Reading a nanobody interface on a fungal HNH endonuclease

The surface this nanobody covers on an HNH endonuclease from Agaricomycetes has three parts: an exposed strand near the N terminus, a neighboring loop, and a helical patch that mixes acidic, polar and aromatic side chains.

Target sequence: MAEVESSPATIEINDALFCQHYKEVCAICGYDGREENDAFFGFDPIDREGIEAPSATINKDGDYQCKKHALTACNQCYGWKKQITRLRTQAKKAGKK

Starting nanobody: EVQLLESGGGEVQPGGSLRLSCAASGFTVSSYNMSWYRQAPGKQREWVSTISTKGSTYYAESVKGRFTISRDNAKNTLYLQMSSLRAEDTAVYYCAALIRGPGSRRSYFYWGQGTLVTVKP

Structure prediction before any mutation:
């Protein structure tokens, strides 16, 4: 029996998970992290649009930081809960479940 | 132990059809996002289709309308029904499961061995 091959699917930026293309939902690599991120921020899953992270740099500790402020926990660049809340509202208005 | 075993590949003429199967063990296919990828000679592996835990389906633009992803939860098996096949669809097709690492929020794609689809020119 050959061992199963695996590869990393995710990066983590300020508690949200994205693919290596900085997308929560990615048509390039097929990653979809909405269920995991909804759960982390205390939401039931919904078929909402995905969040996207701005491009980032990696500091010497290996953590992603925003380019504008060099912060790993930037409220302006990485305010995921606010962004997800807005997208959930838009999805509910569009009749998504 | 996670295992993914693809089958159903073969040679087919342009315009033909094939159904690929991916038998899974060590996990339940309905509990994770399941996907098909393909890799043509000399190219990077590319995403083809995904079925979510809720049953929503997504397709790469190049295969929309021609390929259908589905699953049979009783058989723990993922399928890819391919129709209107073209020479450009020639590739090794891989089944993949997006599974959370132990003790982590991070996920990994777990890959099958692949099954070859050849569309004759």
């Amino acid at each position: 029996m050959a061992e199963v091959e695996s590869s990393p699917a995710t990066i983590e930026i300020n508690d949200a998970l994205f693919c290596q293309h900085y997308k929560e939902v990615c048509a390039i690599c097929g990653y979809d992290g909405r269920e995991e991120n909804d759960a982390f921020f205390g939401f039931d899953p919904i078929d909402r649009e995905g969040i996207e992270a701005p491009s980032a740099t990696i500091n010497k500790d290996g953590d992603y930081q925003c380019k504008k402020h060099a912060l790993t926990a930037c409220n302006q660049c990485y305010g995921w809960k606010k962004q997800i809340t807005r997208l959930r509202t838009q999805a509910k208005k569009a009749g998504k479940k | 132990e996670v295992q993914l075993l693809e089958s159903g590949g073969g040679e087919v003429q342009p315009g033909g059809s094939l159904r690929l199967s991916c038998a899974a063990s060590g996990f339940t296919v309905s509990s994770y996002n399941m996907s098909w990828y393909r890799q043509a000679p000399g190219k990077q592996r590319e995403w083809v289709s995904t079925i979510s835990t809720k049953g929503s389906t997504y397709y790469a633009e190049s295969v929309k309308g021609r390929f259908t992803i589905s699953r049979d939860n009783a058989k723990n098996t993922l399928y890819l029904q391919m129709s209107s096949l073209r020479a450009e669809d020639t590739a090794v097709y891989y089944c993949a499961a997006l599974i959370r690492g132990p003790g982590s929020r991070r996920s990994y794609f777990y890959w099958g061995q692949g099954t070859l689809v050849t569309v004759k020119p």

Residues are numbered sequentially along each chain, without an antibody numbering scheme. All structures and outcomes here are computed, and only experiments could confirm them. Each mutant is made from, and compared with, the current lead, initially the starting nanobody.

Problem: In the binder's CDR3, Arg100 forms a salt bridge with target Glu36, and Tyr108 rests against target Ser7 and Pro8. What do R100S and Y108L do together?

Solution: The modelled interface deteriorates sharply, leaving no reliable binding pose. Losing the charge, the aromatic ring or both could be responsible.

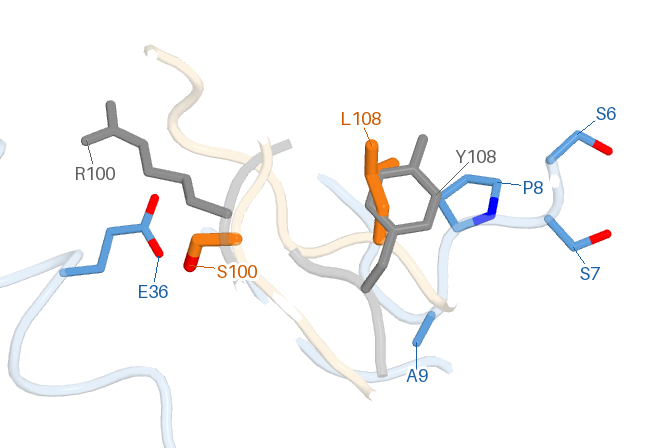
R100S and Y108L near target Ser7, Pro8 and Glu36, with old side chains gray, new ones orange and target residues blue. These views use one predicted model apiece and draw its polar contacts as dashes; only those that persist from model to model count as bonds in the text.

Problem: Binder Leu98 lies against target Tyr31. What if L98T is paired with Y108D, which replaces the ring beside target Ser7 and Pro8?

Solution: The deterioration is again large, and the binder cannot be placed with confidence. Both mutations trade nonpolar surface for smaller, polar groups, which probably costs packing.

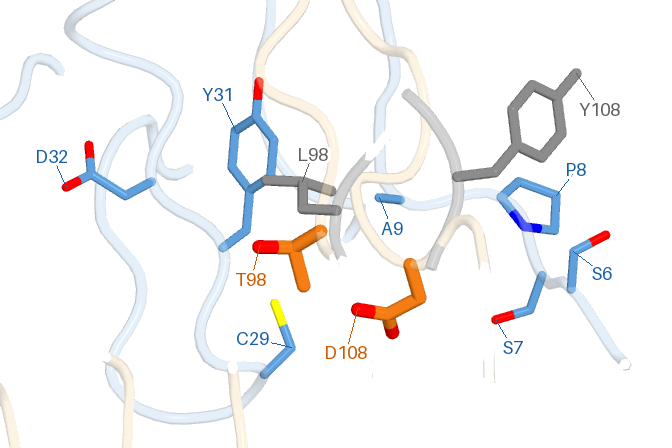
L98T and Y108D, laid onto the earlier pose, near target Ser7, Pro8 and Tyr31.

Problem: Asn33 in CDR1 only grazes target Asp32, as Arg106 in CDR3 does target Thr10 and Glu12. How do N33P and R106G fare?

Solution: The modelled interface improves, and this mutant becomes the current lead. Pro33 sits against target Gly30, while Gly106 just brushes target Thr10. Binder Thr50 gains a hydrogen bond to the backbone of target Ile28, and binder Phe109 reaches target Cys29, although binder Lys54 nears the like-charged target Arg34. A closer fit to the loop may explain the gain, but neither mutation is tested alone.

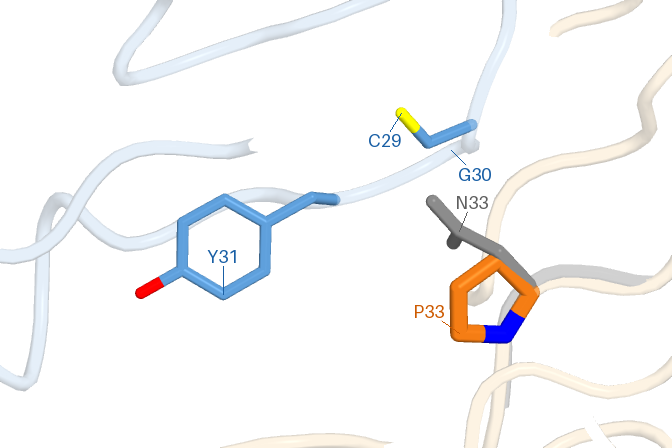
N33P beside target Cys29, Gly30 and Tyr31, with the old binder laid onto the new pose.

Problem: The backbone of binder Ser107 hydrogen-bonds to target Ala9 and Thr10. Binder Phe109 pairs its backbone with target Glu5 and contacts target Ala9 and Cys29. What follows from S107P and F109A?

Solution: The modelled interface deteriorates badly, with no dependable pose. Proline lacks the amide hydrogen used in strand pairing and alanine removes a ring, so either could be at fault.

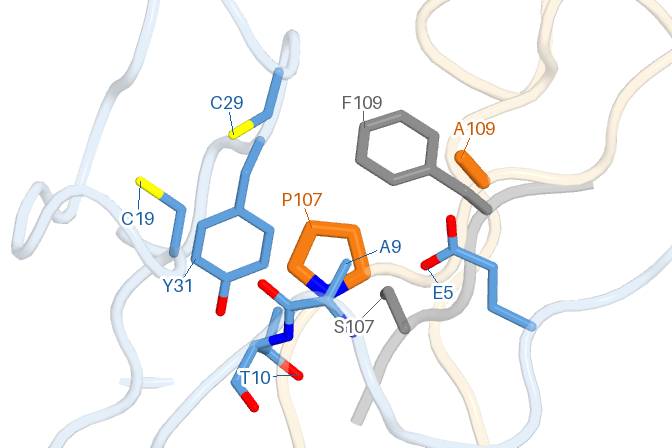
S107P and F109A, laid onto the earlier pose, near target Glu5, Ala9, Thr10 and Cys29.

Problem: Binder Arg105 forms salt bridges with target Glu12 and Glu36, hydrogen-bonds to the backbone of target Asp15, and lies along target Leu17 and Phe40. What does R105T do?

Solution: This mutation alone causes a large deterioration, and the pose becomes uncertain. Threonine presumably has neither the reach nor the charge for this acidic pocket.

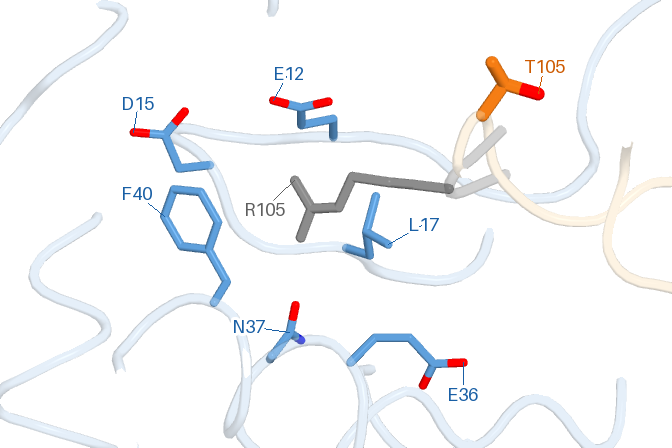
R105T among target Glu12, Asp15, Leu17, Glu36 and Phe40.

Problem: Ser52 in CDR2 makes no consistent target contact, and binder Gly106 only skims target Thr10. What comes of S52N with G106P?

Solution: The modelled interface improves, so both mutations join the current lead. Pro106 settles against target Pro8, binder Tyr108 adds contact with target Val4, and Asn52 still has no steady partner. Proline may add packing and stiffen CDR3, though its share cannot be separated from that of Asn52.

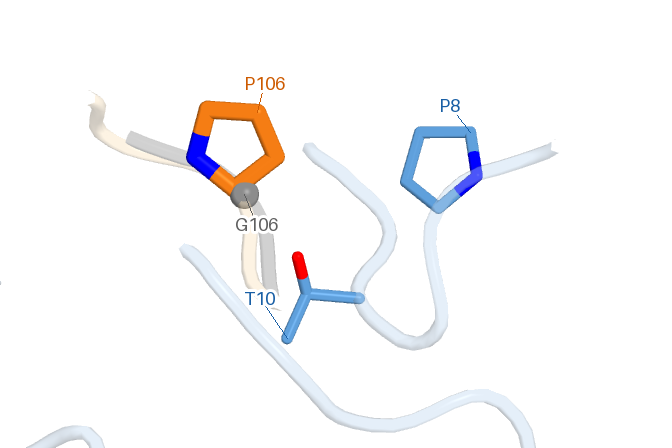
G106P beside target Pro8 and Thr10.

Problem: Binder Tyr108 now covers target Val4, Ser7 and Pro8, while binder Phe109 meets target Glu5, Ala9 and Cys29. What is the effect of Y108L and F109N?

Solution: A severe deterioration follows, and no trustworthy pose emerges. Removing both rings probably strips away much of the packing along the target strand.

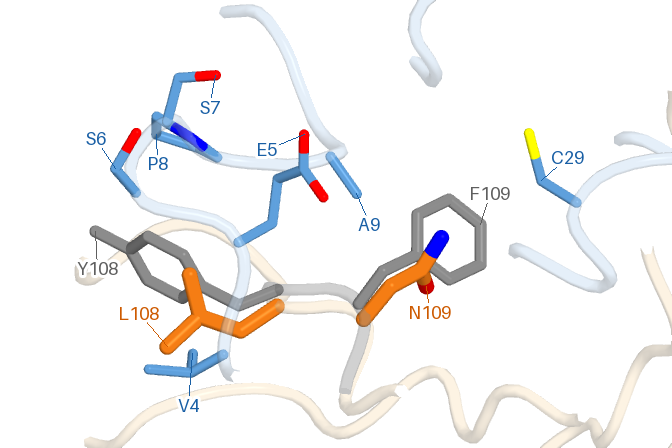
Y108L and F109N, laid onto the earlier pose, near target Val4, Ser7, Pro8, Ala9 and Cys29.

Problem: Binder Arg105 engages target Glu12, Asp15, Leu17 and Phe40, and binder Tyr108 lies over target Val4, Ser7 and Pro8. How does R105F with Y108L compare?

Solution: The modelled interface deteriorates greatly, and the binder has no clear placement. Phenylalanine offers bulk without arginine's polar bonds, but the lost tyrosine may matter too.

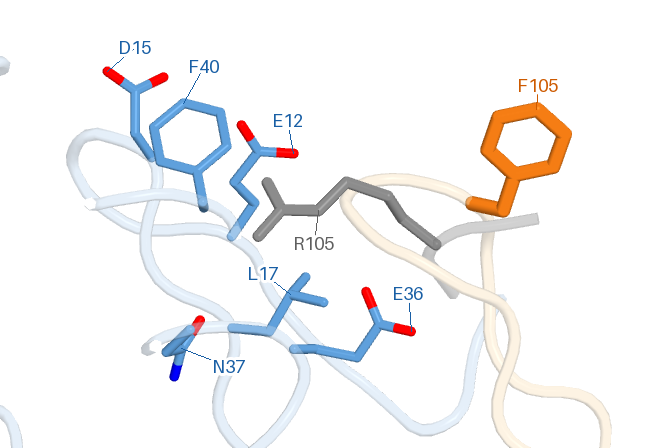
R105F, laid onto the earlier pose, near target Glu12, Leu17, Glu36 and Phe40.

Problem: Gly101 in CDR3 has no lasting contact with the target. Does G101P change anything?

Solution: The modelled interface improves, making this the current lead. Pro101 has no steady contact either, but binder Arg105 gains packing against target Glu36 and a hydrogen bond to target Asn37, and binder Phe109 pairs its backbone with target Ser7. Binder Arg100 loses its salt bridge to target Glu36, and binder Val2 and Leu4 leave target Ala2. Proline plausibly acts indirectly, by restricting the shape of CDR3.

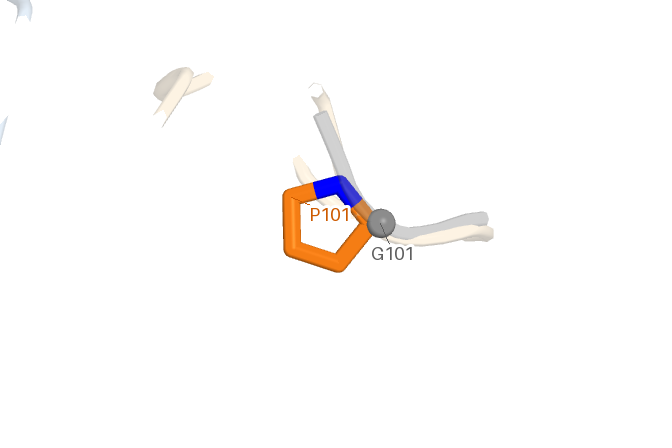
G101P, with no target residue close enough to be drawn.

Problem: Thr50 in CDR2 hydrogen-bonds to the backbone of target Ile28. What happens with T50F?

Solution: The modelled interface deteriorates steeply. Phe50 contacts target Ala27 and Gly30 but gives up the hydrogen bond. The two chains' N termini gain contacts, while CDR3 loses some with target Ser6, Ser7 and Glu36, suggesting that the bulky ring disturbs the fit elsewhere.

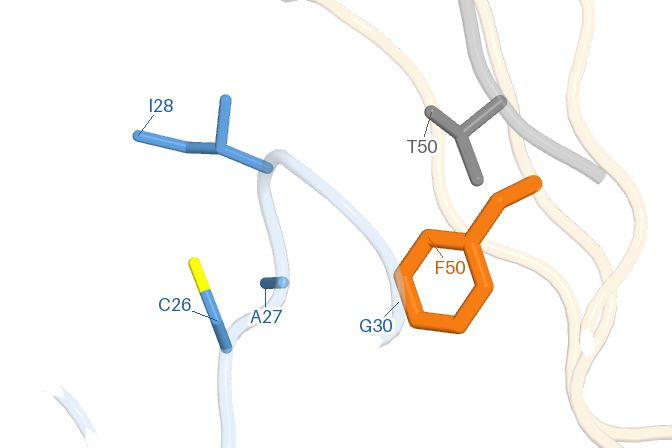
T50F beside target Ala27, Ile28 and Gly30.

Problem: In the current lead, Pro106 lightly touches target Thr10 and Leu17, and Phe109 pairs with target Ser7 while contacting target Ala9 and Cys29. Where do P106Q and F109D take the design?

Solution: The modelled interface deteriorates, though less drastically. Gln106 hydrogen-bonds to target Thr10, but Asp109 hardly reaches target Glu5 and Ala9. Binder Arg105 trades its bond to target Asn37 for a salt bridge with target Glu12, and binder Lys54 approaches target Arg34. Lost nonpolar packing may outweigh the new bonds.

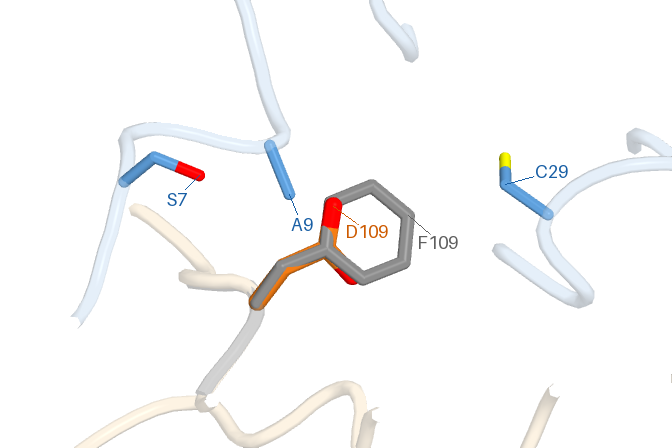
F109D near target Ser7, Ala9 and Cys29.

Problem: Binder Tyr108 leans on target Ser7 and Pro8. What does Y108D do by itself?

Solution: The deterioration is large, with no convincing pose. Aromatic rings often stack well on proline, and a short, charged aspartate is probably a poor substitute.

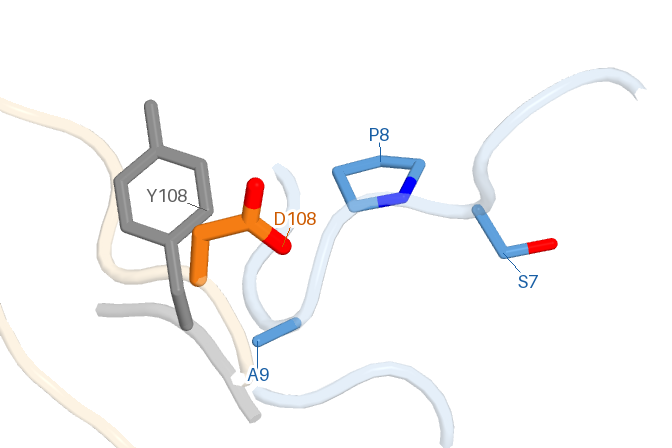
Y108D beside target Ser7, Pro8 and Ala9.

Problem: Binder Pro33 fits against target Gly30. How does P33Y fare?

Solution: The modelled interface deteriorates strongly. Tyr33 contacts target Asp32 and Glu35 in a shifted pose. Despite some new contacts elsewhere, binder Trp47 and Thr50 lose their hydrogen bonds to target Ile28, and binder Tyr58 leaves target Ala27. Tyrosine seems too large to preserve the close approach to the loop.

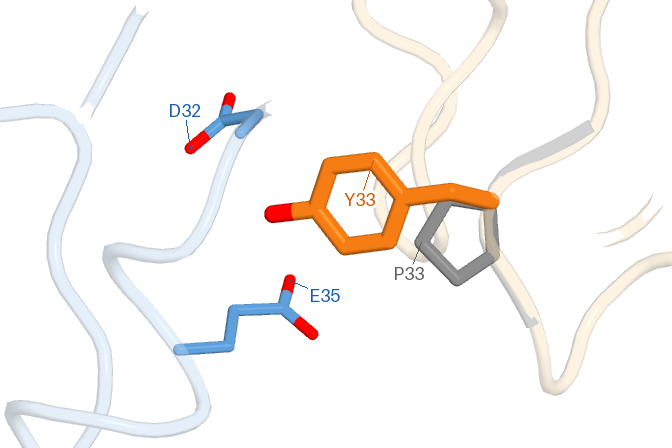
P33Y near target Asp32 and Glu35, with the old binder laid onto the new pose.

Problem: Y108A puts a methyl group where the binder's ring meets target Ser7 and Pro8. What results?

Solution: The modelled interface deteriorates heavily, and the pose is unresolved. Since neutral alanine also fails, the missing ring is a likelier common cause than aspartate's charge.

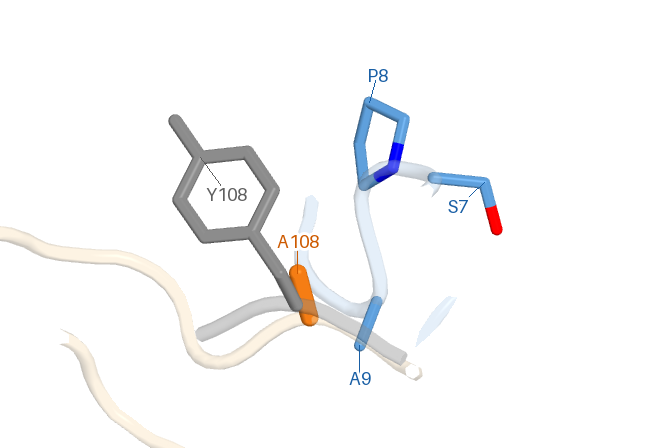
Y108A, laid onto the earlier pose, beside target Ser7, Pro8 and Ala9.

Problem: Binder Arg105 now contacts target Asp15, Leu17, Glu36, Asn37 and Phe40, and binder Phe109 meets target Ser7, Ala9 and Cys29. What about R105V with F109M?

Solution: The result is a major deterioration. Val105 keeps only target Leu17, and Met109 only the backbone pairing with target Ser7. Binder Arg100 regains target Glu36, while binder Ser107 loses its bond to target Thr10. Hydrophobic character alone appears insufficient for this pair.

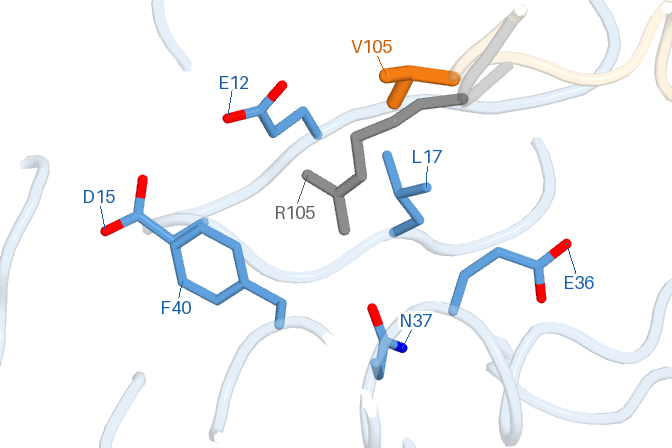
R105V among target Asp15, Leu17, Glu36, Asn37 and Phe40.

Problem: R105P puts proline in place of the binder arginine that spans target Asp15, Glu36 and their neighbors. How does the interface respond?

Solution: It deteriorates sharply in the model. Pro105 makes only glancing contact with target Glu12 and Leu17, so any added rigidity apparently cannot compensate for vacating the pocket.

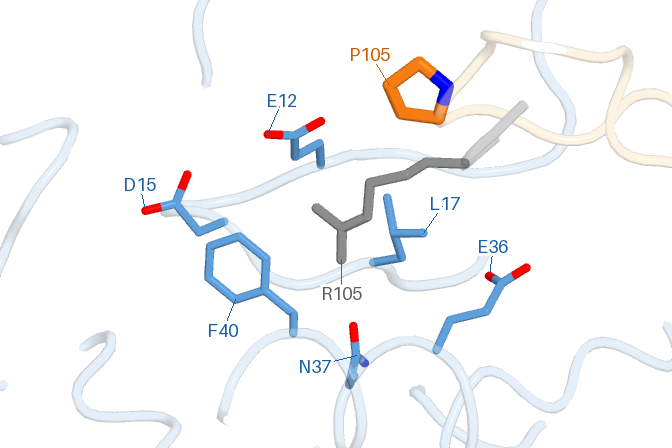
R105P near target Glu12, Leu17, Glu36 and Phe40.

Problem: Binder Arg105 bridges to target Glu36, and binder Tyr108 covers target Ser7 and Pro8. What happens when R105F and Y108H give both positions aromatic rings?

Solution: The modelled interface deteriorates greatly, without a credible pose. The missing charge and histidine's smaller, more polar ring could both contribute.

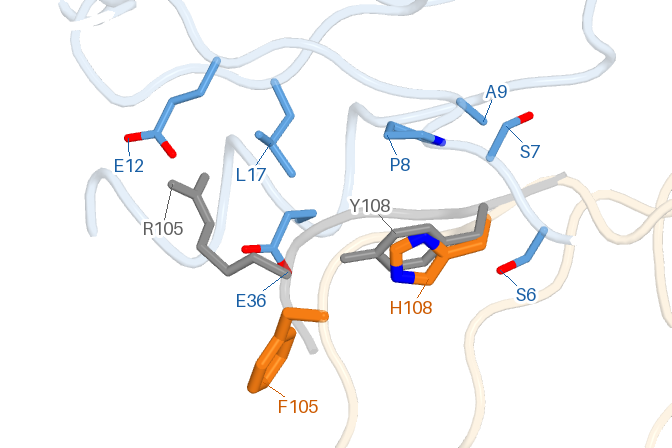
R105F and Y108H, laid onto the earlier pose, near target Ser7, Pro8, Leu17 and Glu36.

The best design overall carries N33P, S52N, G101P and R106P, the last by way of glycine. Its interface is confidently predicted and much improved over the start.

Final nanobody: EVQLLESGGGEVQPGGSLRLSCAASGFTVSSYPMSWYRQAPGKQREWVSTINTKGSTYYAESVKGRFTISRDNAKNTLYLQMSSLRAEDTAVYYCAALIRPPGSRPSYFYWGQGTLVTVKP

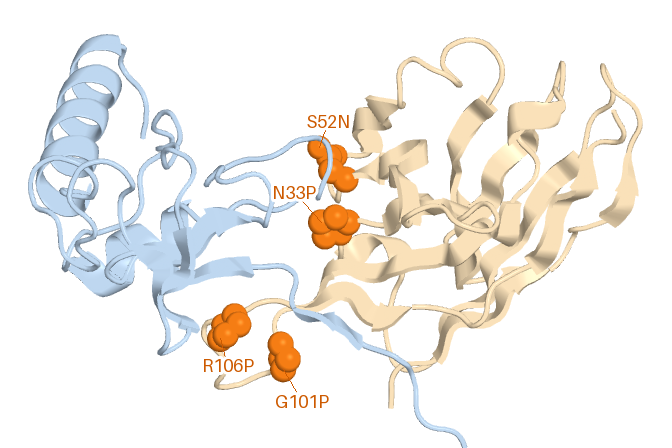
The final complex, with the target pale blue, the binder pale orange and side chains that differ from the start as orange spheres.

The predictions favor a binder that pairs with the target's N-terminal strand through the backbones of Ser107, Phe109 and Trp111, and covers it with aromatic side chains. Binder Tyr108, over target Ser7 and Pro8, has the clearest support, since Phe109 is only changed alongside other residues. They also favor arginine at binder position 105, long enough to lie along target Leu17 and Phe40 while bonding to target Asp15, Glu36 and Asn37.

At the target loop, compact residues are preferred: binder Pro33 against target Gly30, and binder Thr50 bonding to the backbone of target Ile28. Proline also appears to suit binder positions 101 and 106, where the earlier residues contribute little contact. The changes to avoid are bulky rings at binder positions 33 and 50, replacement of Arg105, and loss of the large aromatic side chains along the strand.